# Reading the interface between a minibinder and a nucleotidyl transferase domain

A protein surface that mixes hydrocarbon with charge poses a double problem: a binder must cover the greasy side chains while offering partners to the polar groups it shields from water. Here that surface belonged to a polymerase nucleotidyl transferase domain-containing protein from the Bacteroidota/Chlorobiota group.

Target sequence: MTKTDVIDRIRAHEADLRQLGLRSLMLFGSMARGTATPASDVDFLYEFEENEATLEHFLELKALLETLLGCSVDLVSNRYASPHFRRSIRGQLERVL

Starting minibinder, 80 residues: QYSKEEYNKKIDEIEEELKKEGPLTPEQQEAIRLMRDAVNNKKTRKEKVEALIKIYKTLKDKEGNKQFVEKLEEFVFYLQ

All structures and effects of edits were computed, not measured.

In the starting model, binder helices 3 and 4 met a patch that included target Leu55, Phe58, Leu59, Tyr46 and Tyr80, along with the acidic Glu56 and Asp74. The binder's N-terminal loop lay near target Ser82. Each round was built on, and compared with, the best design so far, called the parent.

## Round 1: E21L

My read on E21L was probably no real difference in predicted affinity. Neither glutamate nor leucine at this helix 1 position made lasting contact with the target, and the edit was not kept.

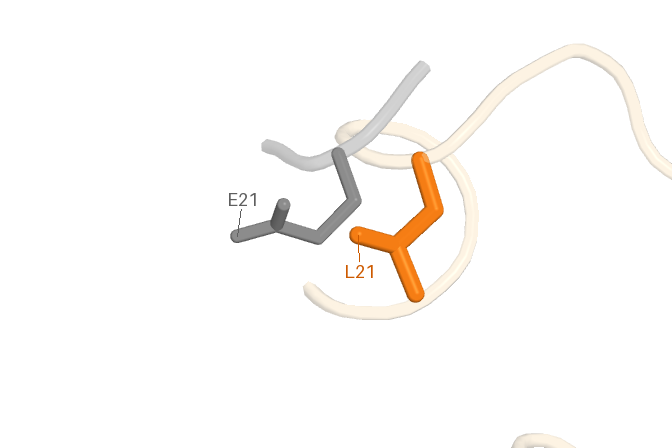
E21L, with no target residue near enough to draw; close-ups show the old side chain in gray, the new in orange and target residues in blue. Only one of the repeated predictions is pictured each time, with dashes for its possible hydrogen bonds; the description keeps to bonds found in a majority of the models.

## Round 2: F77M/Q80D

With F77M/Q80D in place, predicted binding fell. Binder Phe77, in helix 4, had nestled among target Tyr46, Ala53, Thr54, Leu55, Phe58 and Tyr80; methionine kept only Ala53, Thr54 and Tyr80. At the binder's C-terminus, aspartate lost Gln80's hydrogen bond to target Tyr46. Either edit could have been responsible, and both were dropped.

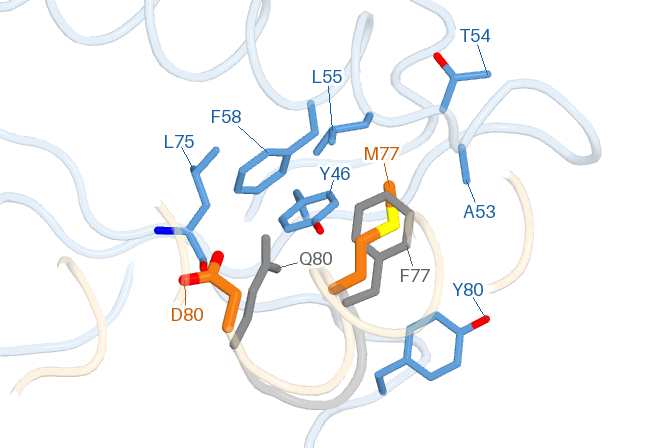
F77M/Q80D beside target Tyr46, Leu55, Phe58 and Tyr80.

## Round 3: L52G

L52G left the binder's modelled hold tighter than the parent's. Neither residue at this helix 3 position steadily touched the target, so the effect was presumably indirect. Binder Lys46 gained a salt bridge to target Asp41, and binder Gln80 a hydrogen bond to the backbone of target Ser77. These may have outweighed binder Glu73 approaching the like-charged target Glu56 and binder Phe77 leaving target Tyr46. L52G was carried forward.

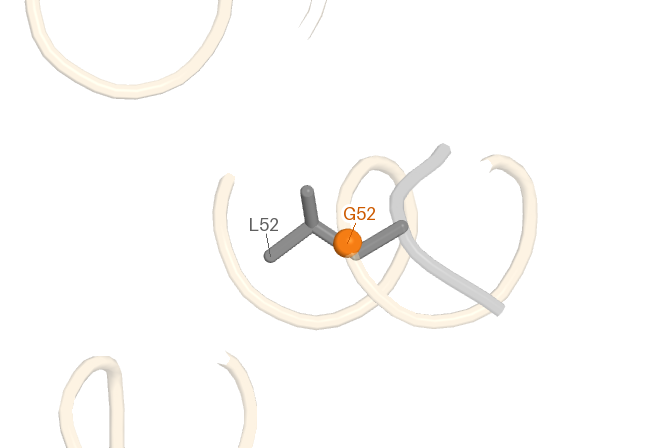
L52G, with no target residue within drawing distance.

## Round 4: Q80M

Q80M was predicted to make a much looser binder than the parent. Binder Gln80 had hydrogen-bonded to target Tyr46 and the Ser77 backbone while resting against Tyr46 and Phe58. Methionine, lacking the amide, kept only the Phe58 contact. Binder Lys60 also lost its salt bridge to target Glu56. Glutamine stayed.

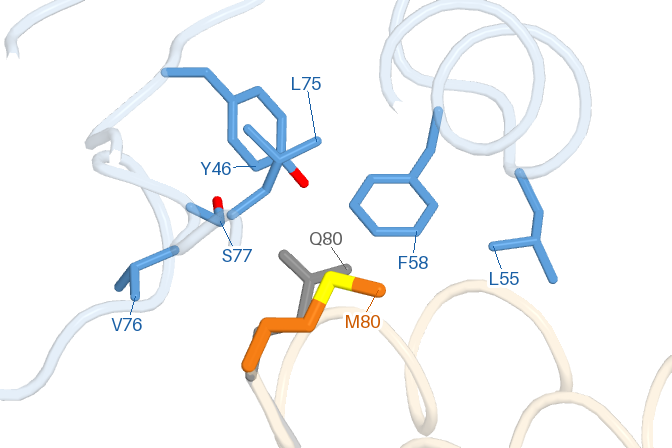
Q80M with target Tyr46, Phe58 and Ser77.

## Round 5: F77M

I read F77M as a probable large loss in computed affinity. Methionine still reached target Leu55, Phe58 and Tyr80 but gave up Ala53 and Thr54. A thin, flexible chain apparently could not fill the space as a flat ring did. The parent was retained.

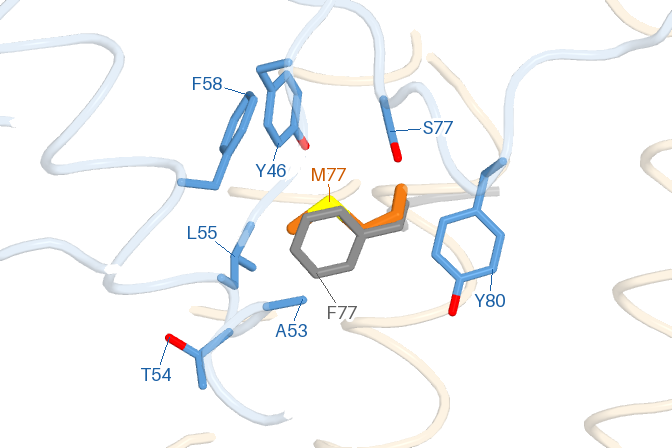
F77M among target Ala53, Thr54, Leu55, Phe58 and Tyr80.

## Round 6: Q80L

With Q80L, predicted binding fell sharply, and the edit was discarded. Leucine touched target Phe58 but lost the hydrogen bonds to Tyr46 and Ser77, while binder Gln1 and Lys60 also shed contacts. As with aspartate and methionine, contact with Phe58 seemed insufficient without glutamine's polar bonds.

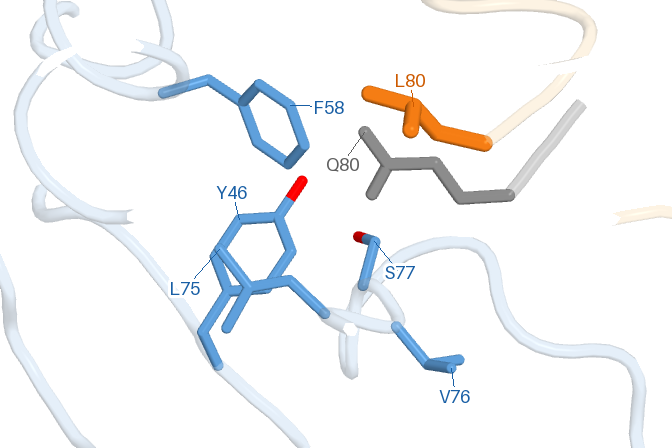
Q80L near target Tyr46, Phe58 and Ser77.

## Round 7: Y2H/Y78F

Y2H/Y78F tightened the predicted hold, and both edits entered the parent. In the binder's N-terminal loop, His2 preserved tyrosine's hydrogen bond to the target Tyr80 backbone and its contact with Ser82. In helix 4, Phe78 leaned on target Tyr80 as tyrosine had. Binder Gln1 and Lys60 actually lost interactions, so the contacts did not explain the gain, and neither edit could be credited alone.

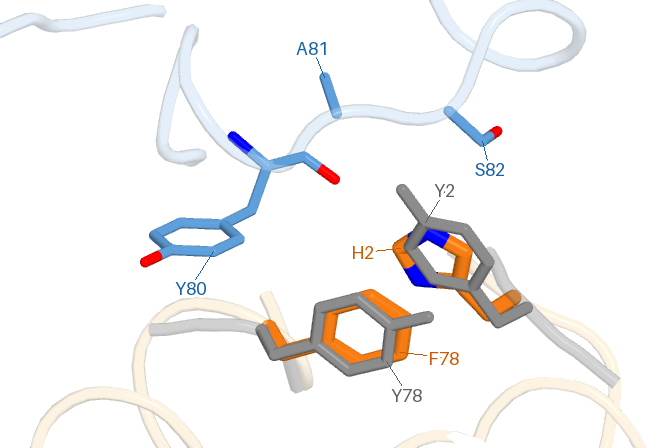
Y2H/Y78F beside target Tyr80, Ala81 and Ser82.

## Round 8: F77W/F78Y

F77W/F78Y gave a far looser binder in the prediction. Binder Trp77 kept target Ala53, Thr54 and Leu55 but lost Phe58 and Tyr80, and the restored Tyr78 no longer met target Tyr80. Since tyrosine had made that contact earlier, the bulky indole may have displaced helix 4, though the edits were not separated. Neither was kept.

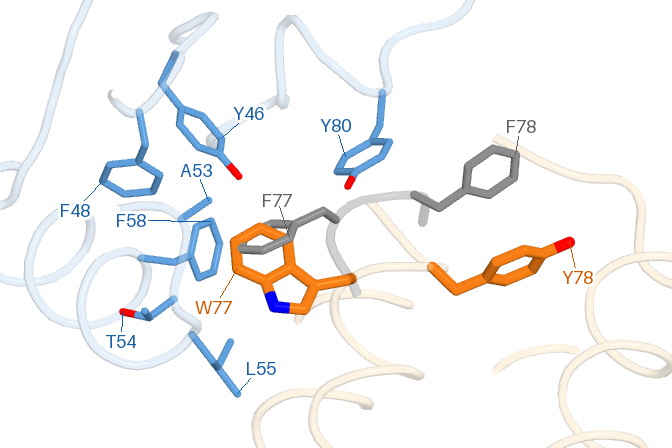
F77W/F78Y with target Ala53, Leu55, Phe58 and Tyr80.

## Round 9: E73K/V76A

My reading of E73K/V76A, both in helix 4, was a large loss in expected affinity. Binder Glu73 had touched target Thr54 and Leu55 and hydrogen-bonded to the Leu55 backbone. Lysine gained a salt bridge to target Glu56 but gave up that hydrogen bond and Thr54. Binder Ala76, like valine, touched target Leu55, although binder Phe77 no longer did. The new charge pair evidently did not compensate, and the parent stood.

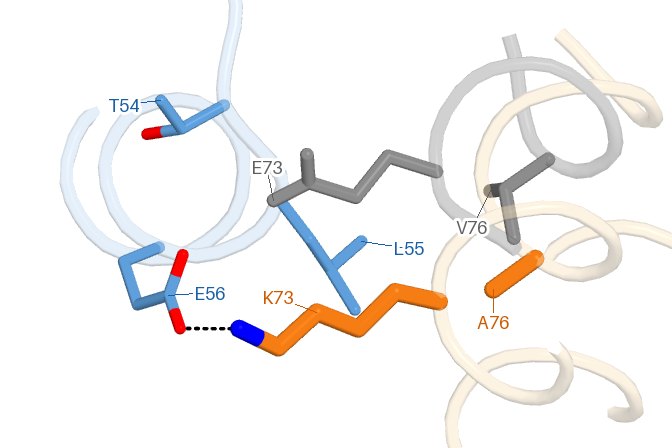
E73K/V76A facing target Thr54, Leu55 and Glu56.

## Round 10: E73D

With E73D in place, modelled binding dropped steeply. Aspartate preserved the charge and the contact with target Leu55, yet lost Thr54 and the backbone hydrogen bond. Being one methylene shorter, it probably could not reach the backbone NH, which lysine could not pair with either. Glutamate stayed.

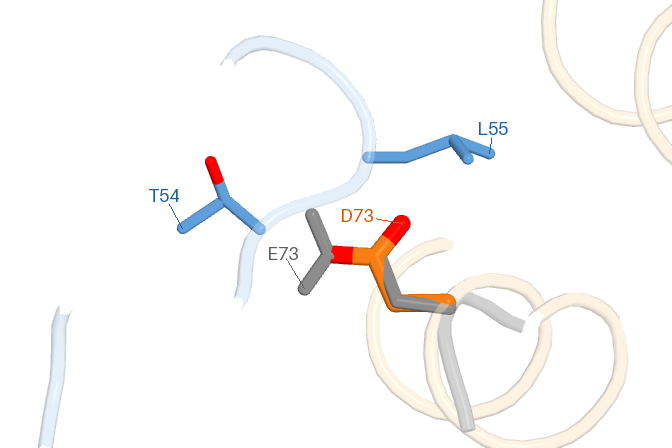
E73D next to target Thr54 and Leu55.

## Round 11: F77V

F77V left the predicted grip far looser and was rejected. The binder could not be placed reliably, so no new contacts could be read. Small, branched valine presumably could not span the stretch from target Ala53 to Tyr80 that phenylalanine covered.

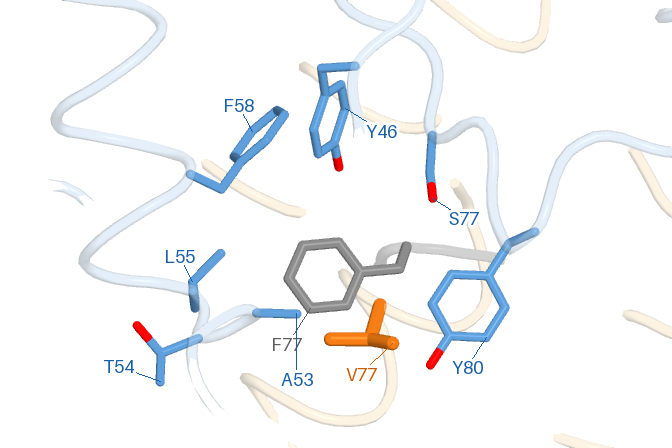
F77V with target Ala53, Leu55, Phe58 and Tyr80.

## Round 12: Q1N

Q1N likely made a tighter binder, according to the prediction, and was carried forward. At the binder's N-terminus, asparagine kept glutamine's backbone hydrogen bond to target Ser82 and its contact with Phe85. These unchanged contacts left the gain unexplained.

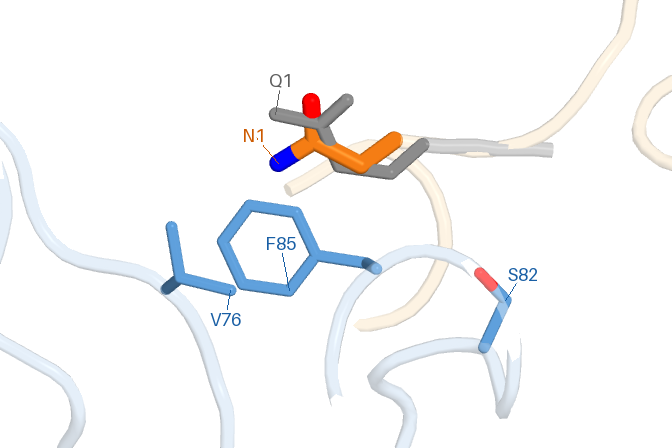
Q1N near target Val76, Ser82 and Phe85.

## Round 13: Y56N

I read Y56N as a probable loss in predicted affinity. Binder Tyr56, in helix 3, had lain against target Leu55 and hydrogen-bonded to Glu56. Asparagine kept only the Leu55 contact, while binder Val76 and Phe77 lost theirs. The ring may have organized the packing around that leucine, and it was retained.

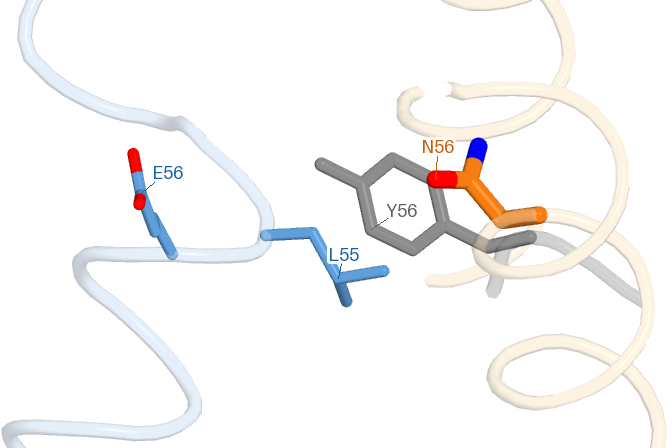
Y56N beside target Leu55 and Glu56.

## Round 14: F77M

With F77M placed in the newer parent, computed binding again fell sharply. Of phenylalanine's target partners, only Leu55 remained. Binder Glu73 lost its hydrogen bond, and binder Glu74 and Phe78 left target Tyr80, suggesting that the ring helped seat helix 4. The edit was dropped.

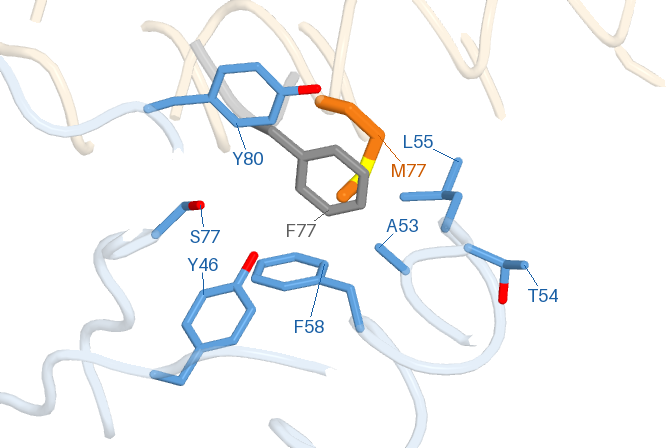
F77M with target Thr54, Leu55, Phe58 and Tyr80.

## Round 15: F78H

F78H left the modelled hold much looser and was not adopted. Histidine still touched target Tyr80, but binder Glu74 no longer did, and gains at binder Asn1 and Lys60 did not make up the difference. A smaller, more polar ring may have covered Tyr80 less well than phenylalanine or tyrosine.

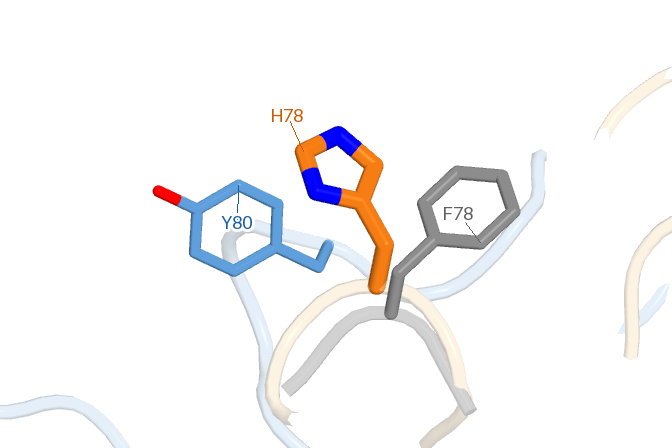
F78H against target Tyr80.

## Round 16: Y56A/E74K

Y56A/E74K was expected to bind far more loosely than the parent. Binder Ala56 only grazed target Leu55 and could not hydrogen-bond to Glu56, while binder Lys74 scarcely reached glutamate's former partner, target Tyr80. Binder Glu73, Val76 and Phe77 also lost interactions with target Leu55. This echoed Y56N, but either edit could have contributed, and both were discarded.

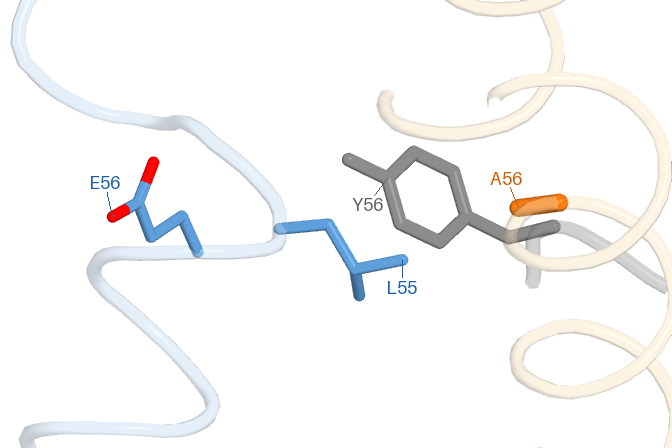
Y56A near target Leu55 and Glu56.

## Round 17: R45H/K60R

My read on R45H/K60R, both in helix 3, was a large predicted loss in affinity. Histidine, shorter and mostly neutral, gave up binder Arg45's salt bridge to target Asp74. Binder Arg60 formed one with target Glu56, which lysine had only brushed. The bridges were plausibly unequal in value, though neither edit was tested alone. The parent stood.

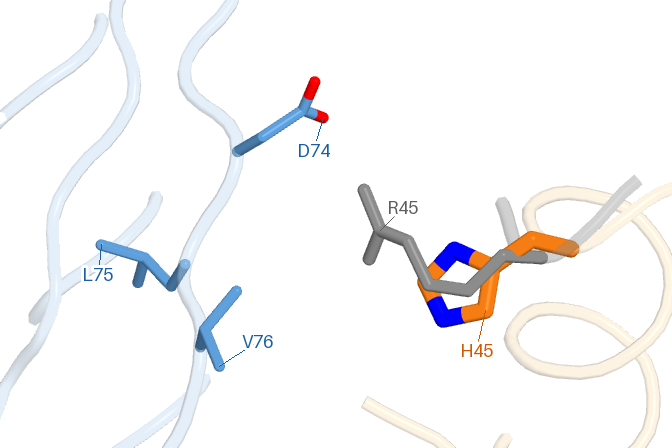
R45H with target Asp74, Leu75 and Val76.

## Round 18: H2K/F77N

With H2K/F77N in place, predicted binding fell steeply. Binder Lys2 lost histidine's hydrogen bond to the target Tyr80 backbone and its Ser82 contact. Binder Asn77, small and polar, retained only target Tyr80, probably leaving the hydrophobic patch poorly covered. The blame could not be divided, and neither edit was kept.

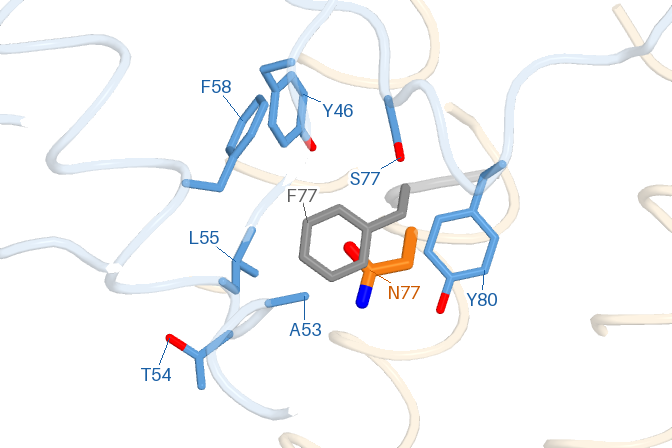
F77N among target Ala53, Leu55, Phe58 and Tyr80.

## The resulting design

The overall best design, from round 12, carried Q1N/Y2H/L52G/Y78F. It was predicted to bind far better than the start, with a confidently modelled interface.

Final sequence: NHSKEEYNKKIDEIEEELKKEGPLTPEQQEAIRLMRDAVNNKKTRKEKVEAGIKIYKTLKDKEGNKQFVEKLEEFVFFLQ

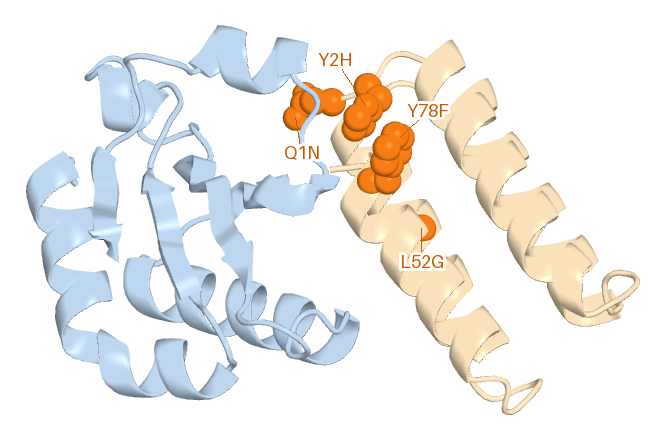
The final complex, with the target in pale blue, the binder in pale orange and side chains that differ from the start as orange spheres.

## What this target wants from a binder

The predictions favored phenylalanine at binder position 77, spanning target Ala53, Thr54, Leu55, Phe58 and Tyr80. Around it, they favored binder Tyr56 against target Leu55 and Glu56, and binder Phe78 against target Tyr80. Binder Ile53 and Val76 completed the hydrophobic face, although neither was tested alone.

Among polar groups, the predictions favored reach and fit: binder Glu73 for the target Leu55 backbone, and binder Gln80 for target Tyr46 and Ser77. The best model also paired binder Arg45 and Lys46 with target Asp74 and Asp41. Binder Asn1, Gly52 and His2 (tested alongside Phe78) were favored for less obvious reasons.

The predictions disfavored every design that replaced binder Phe77, along with a shorter acid at 73, hydrophobic chains at 80, small residues at 56 and histidine at 78. They also disfavored designs that gained a salt bridge to target Glu56 while giving up established contacts.